# Antibody swaps against a Desulfurococcales metal-binding protein

The target, a metal-binding protein from Desulfurococcales: MTSRSIVSDDELKKALEEKQAQKTSPDEKQKWVTRMIRSAKHHHKICPYFDKKTGMCFLALGAKCDRDGKFENCPVFKDFLERKYEEYKSKGMPLPVDFADITIGF

The starting antibody Fv, numbered sequentially along each chain: VH: QVQLQQSGPRLVRPSQTLSLTCAISGDSVDTFFAIWSWIRQSPSRGLEWLGRTLYLTSWRDDYAVSVKSRITVNPDTSRNQFTLQLNSVTPEDTALYYCARADQVPGSGEELFQYWGQGTLVTVSS VL: QSALTQPASVSGSPGQSITISCTGTSSDVLSDDSVSWYQQHPDKAPKVLLYEVSKRPSGVSSRFSGSKSGNTASLTISGLQAEDQADYHCSSIVNMLITVFGGGTKLTVL

Co-folded model of the target and the binder:
Amino acid sequence: MTSRSIVSDDELKKALEEKQAQKTSPDEKQKWVTRMIRSAKHHHKICPYFDKKTGMCFLALGAKCDRDGKFENCPVFKDFLERKYEEYKSKGMPLPVDFADITIGF
Amino acid sequence: QVQLQQSGPRLVRPSQTLSLTCAISGDSVDTFFAIWSWIRQSPSRGLEWLGRTLYLTSWRDDYAVSVKSRITVNPDTSRNQFTLQLNSVTPEDTALYYCARADQVPGSGEELFQYWGQGTLVTVSS
Amino acid sequence: QSALTQPASVSGSPGQSITISCTGTSSDVLSDDSVSWYQQHPDKAPKVLLYEVSKRPSGVSSRFSGSKSGNTASLTISGLQAEDQADYHCSSIVNMLITVFGGGTKLTVL
């Protein structure tokens, strides 16, 4: 009963988690982007913006893809997601929880 | 919600330029990755996609081969609208003209036209 | 000539099922699952029914189903109702660049 003046391990963990969440707006974006990449891999084996017939990347204004459609570490695909994040935030829209919910207009 | 309001002339003489305007509300014409398109419809040809404009890192335009030499689709961010300009019209350009907003389906790449203007029936005649 | 071929008309009675076909005129059209279907009532703009061959947007009845075999896509309407009387258009995209539409099919409900 006399240990109430001491912060418990659980209370300390909560405080640290809250502090990090409040301080890391770029971290929130990167967490969401990572979630979108992971869910996109569940839906697509090859980059959803890669035209296999022509080798071109729709996101790069038709430039040839130098990754053969592999998108997990593609900076172009990541930039697309970061710009979608900024769009949702600027419009006050809820962030999608799955990549399949990006772009189809609901 | 996105709404599209069309305006423009209903009668155009052969050899002149057809100009139509699509005013956008509920979204911005420079919304990242949003596709703004013109589609026309006639009894003999059905629906005919004419072209699109969209903003990525810069503006991108794509046009149907059949009209590519005569068409321009221009975004106007200051008025929040986009326009169709079709040069050197003939009676074959008589149609009901729609503007539309599409979203691209990831993977398949198809455009889903979920928002349409009210349509403008344009007659090309002397 | 459209790059996608549809029958000009089909008809059916209430409660029946009908199927509308959409065939690519070359091997480059409908070679993948980039197929959409639109319903259009008189004096109205088209409305999305299906995309990616068989996916339904929210609010579209499960009476509308889609399939594809080779370069022919099919829209099936089961339990036909009077309000299904409309024009139906298939659509696809070539090289993620050029959208093409079929010529349209007028469905008459008898």

All structures and changes in binding here are computed predictions, unconfirmed by experiment.

## Light D28E

Light Asp28, in CDR-L1, grazes target Lys53. Does a longer acidic side chain matter?

Result: The swap is predicted to be tolerated, without gain, so the starting design remains the parent sequence. Glutamate keeps the charge and the same marginal contact.

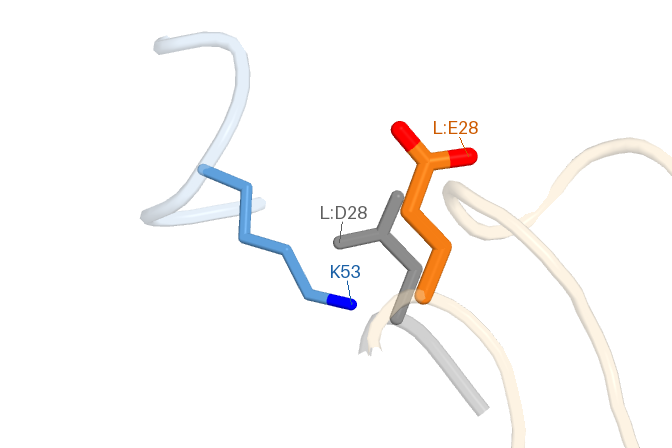
Light D28E beside target Lys53, with the old side chain gray, the new one orange and target residues blue. Throughout, dashed lines are the polar contacts of just the one model drawn; the description keeps to bonds found in a majority of the models.

## Heavy S58R

Heavy Ser58, in CDR-H2, just reaches target Leu61. What happens with a long, positive arginine?

Result: The variant is inferior by the score and is dropped. Arginine still only brushes target Leu61, while heavy Arg60 gains a hydrogen bond to that residue's backbone. These contacts do not explain the decline.

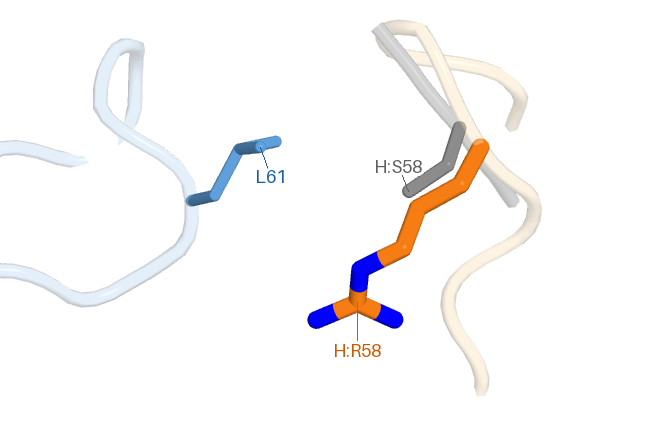
Heavy S58R beside target Leu61.

## Light M96I

Light Met96, in CDR-L3, rests against target Tyr49, Asp51 and Phe58. Can isoleucine stand in?

Result: The swap is predicted to weaken binding and is not kept. Isoleucine retains target Asp51 and Phe58 but trades Tyr49 for Met56. Its shorter, branched chain probably cannot follow flexible methionine's path to the tyrosine ring.

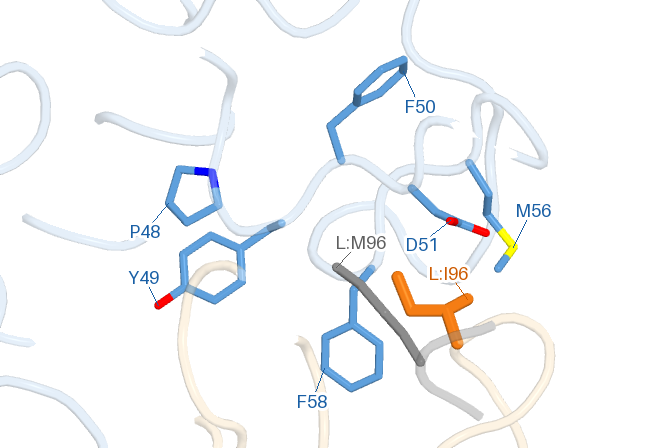
Light M96I among target Tyr49, Asp51, Met56 and Phe58.

## Heavy Y115H

Heavy Tyr115, in CDR-H3, has no lasting contact with the target. What does histidine change?

Result: Predicted binding is about the same, and the parent sequence stays. Histidine does not engage the target either, which likely explains the indifference.

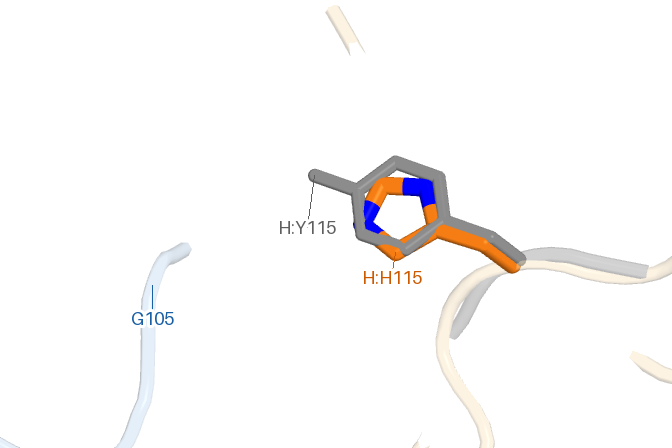
Heavy Y115H with target Gly105.

## Heavy F32R

Heavy Phe32, in CDR-H1, lies against Phe80, Arg83 and Lys84 on a target helix. How does arginine fare there?

Result: It is predicted to be severely damaging and is discarded. The antibody can no longer be placed reliably. Plausibly, the swap removes a ring that covers nonpolar surface and brings positive charge next to two positive target residues.

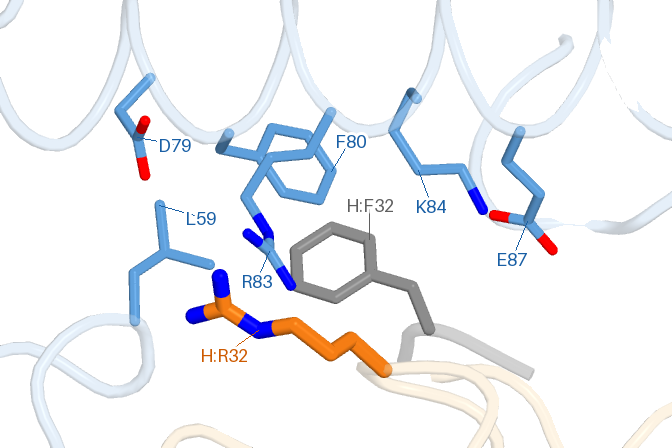
Heavy F32R with target Phe80, Arg83, Lys84 and Glu87.

## Heavy Q104F

Heavy Gln104, in CDR-H3, touches target Phe58 and makes a backbone hydrogen bond to target Thr103. What follows from a swap to phenylalanine?

Result: The swap is predicted to strengthen binding, and this variant becomes the parent sequence. The ring meets both target Tyr49 and Phe58, and heavy Pro106 gains contact with target Ile104. Packing among aromatic rings seems to outweigh the lost hydrogen bond.

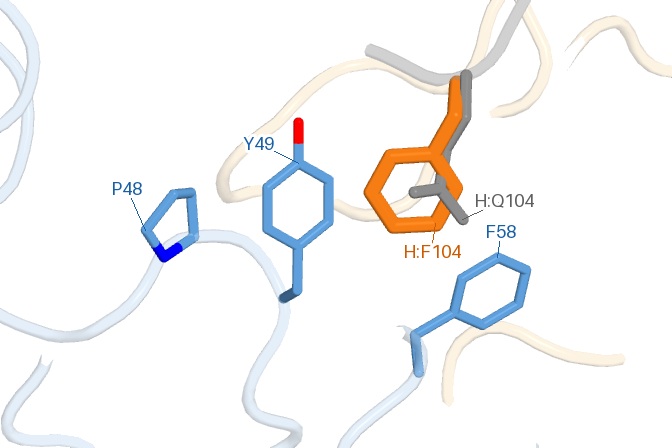
Heavy Q104F with target Pro48, Tyr49 and Phe58.

## Heavy T31S

Heavy Thr31, in CDR-H1, hydrogen-bonds to target Lys91. Does serine behave differently?

Result: The variant is level with the parent sequence by the score and is not adopted. Serine keeps the bond, suggesting that threonine's methyl group adds little.

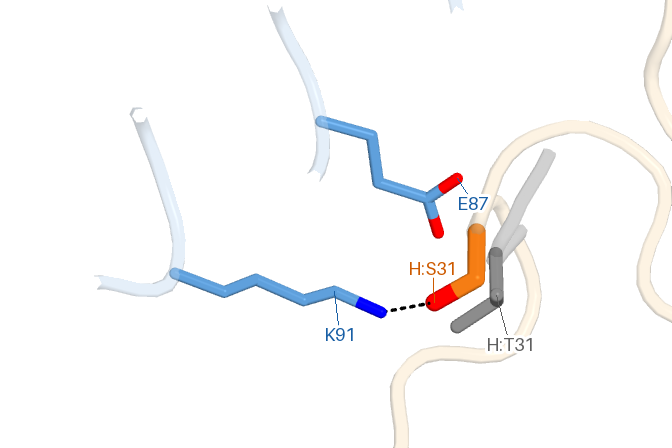
Heavy T31S with target Glu87 and Lys91.

## Heavy G107L

Heavy Gly107, in CDR-H3, forms a backbone-to-backbone hydrogen bond with target Pro48. What does a leucine side chain do here?

Result: Binding is predicted to weaken sharply, so glycine stays. No dependable model of the complex emerges. The close backbone approach may need glycine's small size or its freedom to bend.

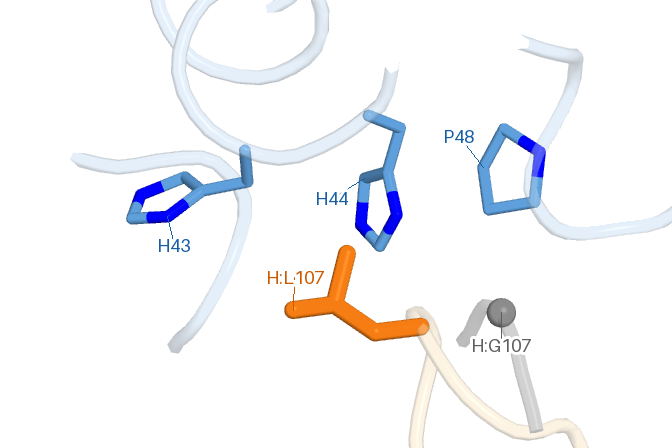
Heavy G107L laid onto the parent sequence's pose, with target His43, His44 and Pro48.

## Heavy R52Y

Heavy Arg52, in CDR-H2, leans on target Phe58. How does tyrosine compare?

Result: Tyrosine is inferior by the score and is set aside. It only skims target Phe58. Light Leu97 now meets that ring, and light Val94 replaces light Ser31 in bonding to target Lys53. Heavy Pro106 loses target Ile104, and light Asn95 loses target Thr54. The rigid ring may fit less readily than arginine and shift the neighboring loops.

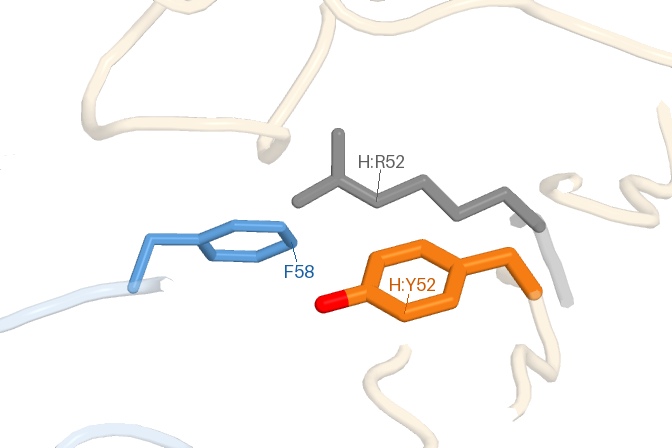
Heavy R52Y beside target Phe58.

## Heavy G107D

Heavy Gly107 holds target Pro48 through its backbone alone. What if it becomes aspartate?

Result: The swap is predicted to be damaging and is rejected. Aspartate keeps the backbone bond, touches target Pro48 and His44, and hydrogen-bonds to the histidine, but heavy Pro106 loses target Ile104. As with leucine, a side chain may strain the loop, a cost the new contacts apparently do not repay.

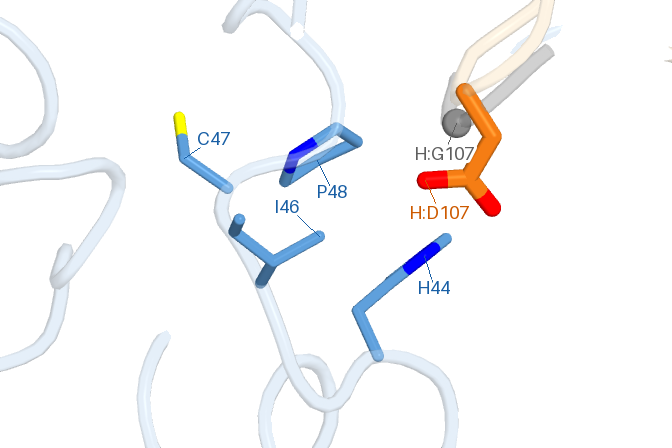
Heavy G107D with target His44 and Pro48.

## Heavy D103Q

Heavy Asp103, in CDR-H3, contacts target Ile104 and hydrogen-bonds to the backbone of target Gly105. What is the effect of neutral glutamine?

Result: Glutamine is predicted to be tolerated, though it is not carried forward. It keeps target Ile104 and loses the bond, while heavy Leu112 picks up target Phe106. The charge seems dispensable.

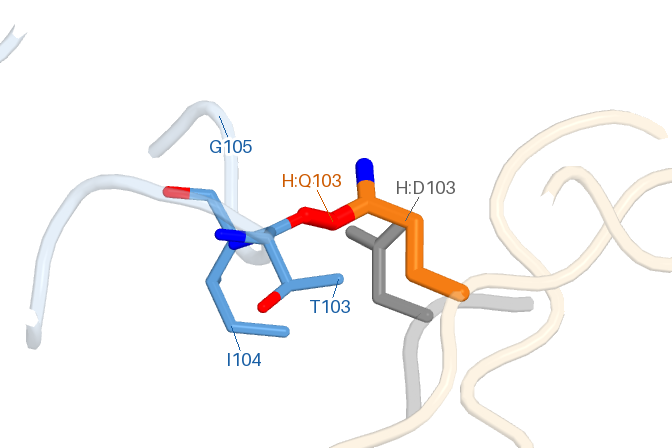
Heavy D103Q with target Thr103, Ile104 and Gly105.

## Heavy L54Y

Heavy Leu54, in CDR-H2, sits against target Phe58. Does tyrosine suit this spot?

Result: By the score the variant is far inferior, and leucine remains. Its binding geometry is uncertain. Several antibody side chains already surround target Phe58, so a larger ring with a hydroxyl may lack room.

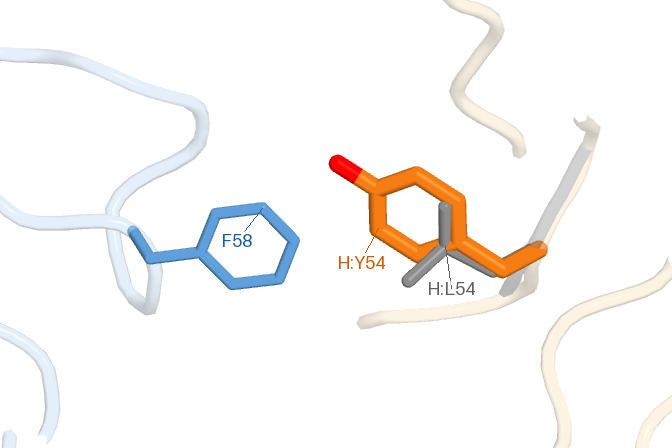
Heavy L54Y laid onto the parent sequence's pose, with target Phe58.

## Heavy F32E + light N95D + light M96I

Heavy Phe32 covers target Phe80, Arg83 and Lys84. In CDR-L3, light Asn95 touches target Thr54, and light Met96 meets target Tyr49, Phe50, Asp51 and Phe58. What happens when they become glutamate, aspartate and isoleucine, respectively?

Result: The combination is predicted to be highly damaging and is dropped, with no trustworthy pose to inspect. No single swap can be blamed, although light M96I and another replacement of heavy Phe32 are each unfavorable alone. Any attraction between glutamate and the helix's positive residues appears insufficient.

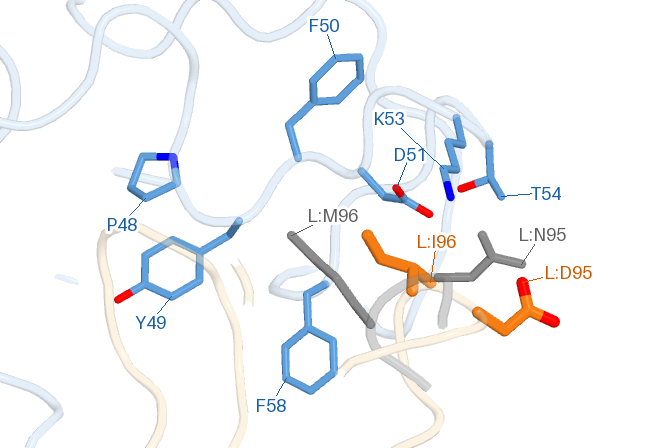
Light N95D + light M96I laid onto the parent sequence's pose, with target Tyr49, Asp51, Thr54 and Phe58.

## Heavy F33V + heavy F104Y + light N95D

Heavy Phe33, in CDR-H1, spans target Tyr49, Phe58, Leu59, Phe80 and Thr103. Heavy Phe104 meets target Tyr49 and Phe58, and light Asn95 touches target Thr54. How do valine, tyrosine and aspartate do in their respective places?

Result: Together they are predicted to weaken binding greatly, and the parent sequence stands. Heavy Val33 reaches only target Phe80, heavy Tyr104 keeps both aromatic partners, and light Asp95 disengages. Heavy Arg52 and Arg60 also lose their packing against target Phe58, amid other shifts. Shrinking heavy Phe33 is a plausible cause, but this variant does not isolate it.

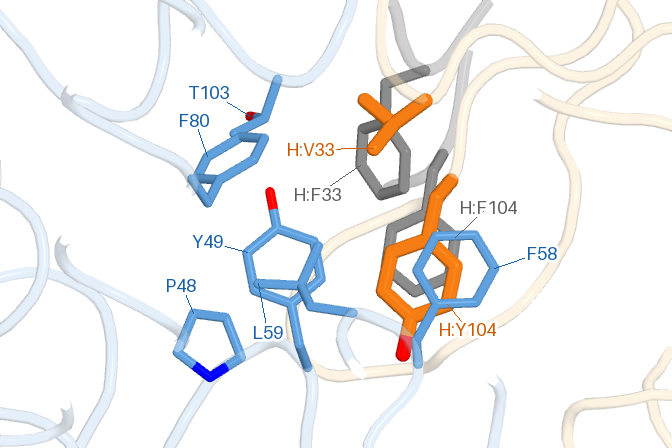
Heavy F33V + heavy F104Y with target Tyr49, Phe58, Leu59 and Phe80.

## Heavy T31S + heavy S58R + heavy Q114D

Heavy Thr31 bonds to target Lys91, heavy Ser58 grazes target Leu61, and heavy Gln114, in CDR-H3, hydrogen-bonds to the backbone of target Gly105. What comes of serine, arginine and aspartate at these positions?

Result: The set is predicted to be advantageous and enters the parent sequence. Heavy Ser31 keeps its bond, heavy Arg58 settles against target Leu61, and heavy Asp114 has no stable contact. Heavy Phe32 gains a backbone hydrogen bond to target Glu87, while heavy Pro106 loses target Ile104.

The added contacts may help, but the credit belongs to the set. Alone, T31S is neutral, S58R is unfavorable in the starting design, and Q114D is untested.

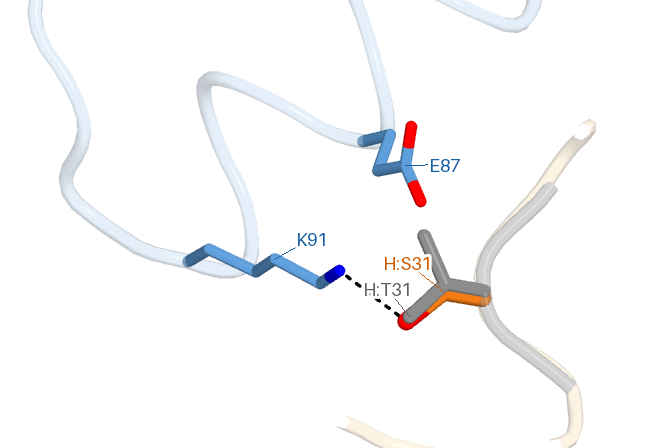
Heavy T31S with target Glu87 and Lys91.

## Heavy P106A

Heavy Pro106, in CDR-H3, nestles among target Pro48, Tyr49, Phe99 and Thr103. Can alanine fill its place?

Result: Predicted binding hardly moves, and proline is retained. Alanine keeps the same partners, so the proline ring seems unnecessary. Elsewhere, target Phe106 gains contacts and heavy Asp103 loses target Thr103.

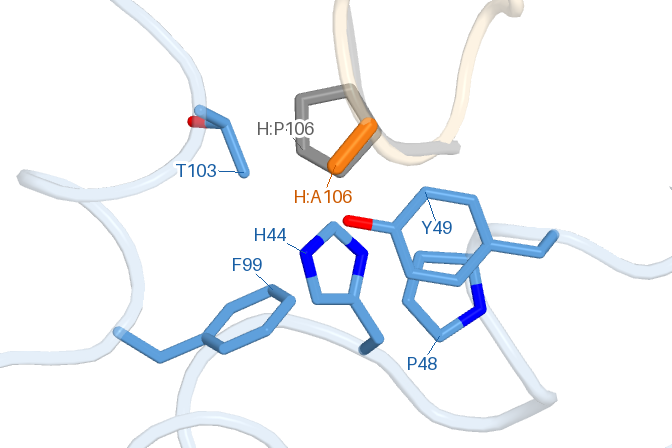
Heavy P106A with target Pro48, Tyr49, Phe99 and Thr103.

## Heavy L56H

Heavy Leu56, in CDR-H2, lies against target Leu61. What does histidine bring?

Result: The variant is far inferior by the score and is not kept. Its pose is too uncertain to read, but a polar ring probably makes a poor substitute in a hydrophobic pairing of leucines.

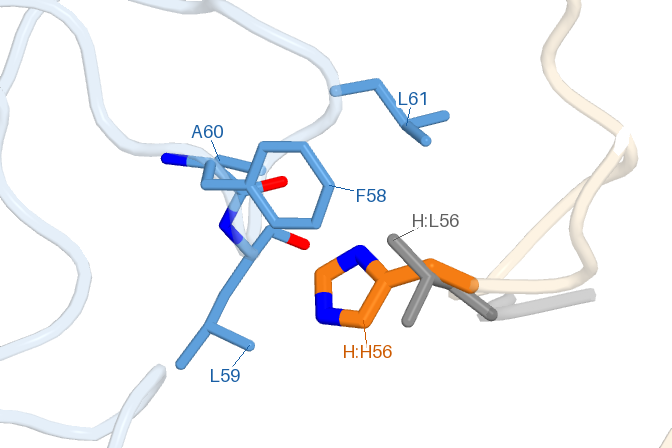
Heavy L56H laid onto the parent sequence's pose, with target Phe58, Leu59 and Leu61.

## The final design and what the target wants

The best design carries heavy T31S + S58R + Q104F + Q114D: VH: QVQLQQSGPRLVRPSQTLSLTCAISGDSVDSFFAIWSWIRQSPSRGLEWLGRTLYLTRWRDDYAVSVKSRITVNPDTSRNQFTLQLNSVTPEDTALYYCARADFVPGSGEELFDYWGQGTLVTVSS VL: QSALTQPASVSGSPGQSITISCTGTSSDVLSDDSVSWYQQHPDKAPKVLLYEVSKRPSGVSSRFSGSKSGNTASLTISGLQAEDQADYHCSSIVNMLITVFGGGTKLTVL

It is far superior to the start by the score, and its modelled interface is moderately confident.

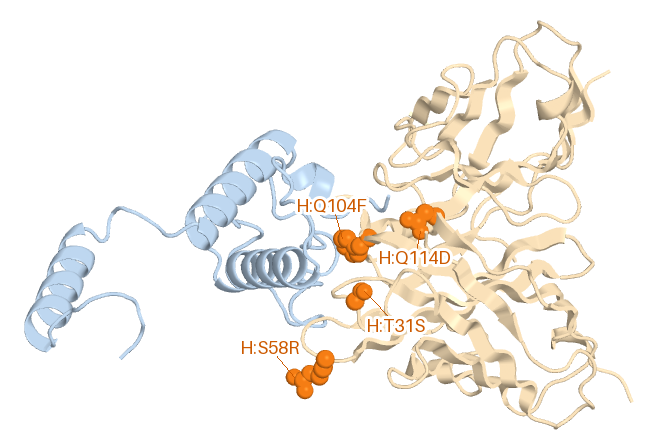
The final complex, with the target pale blue, the antibody pale orange and side chains that differ from the start as orange spheres.

The predictions favor hydrophobic packing around target Tyr49 and Phe58, supplied by phenylalanines at heavy 33 and 104, leucine at heavy 54 and methionine at light 96, with flexible heavy Arg52 alongside. They also favor heavy Phe32 on the target helix, heavy Leu56 against target Leu61, and heavy Gly107 for the backbone bond to target Pro48.

There is latitude for either small hydroxyl residue at heavy 31, aspartate or glutamine at heavy 103, and proline or alanine at heavy 106. Heavy Arg58 and Asp114 have support only in combination with heavy Ser31.

The predictions argue against charge at heavy 32, tyrosine at heavy 52 or 54, a polar ring at heavy 56, isoleucine at light 96, added bulk at heavy 107 and, less certainly, a smaller side chain at heavy 33.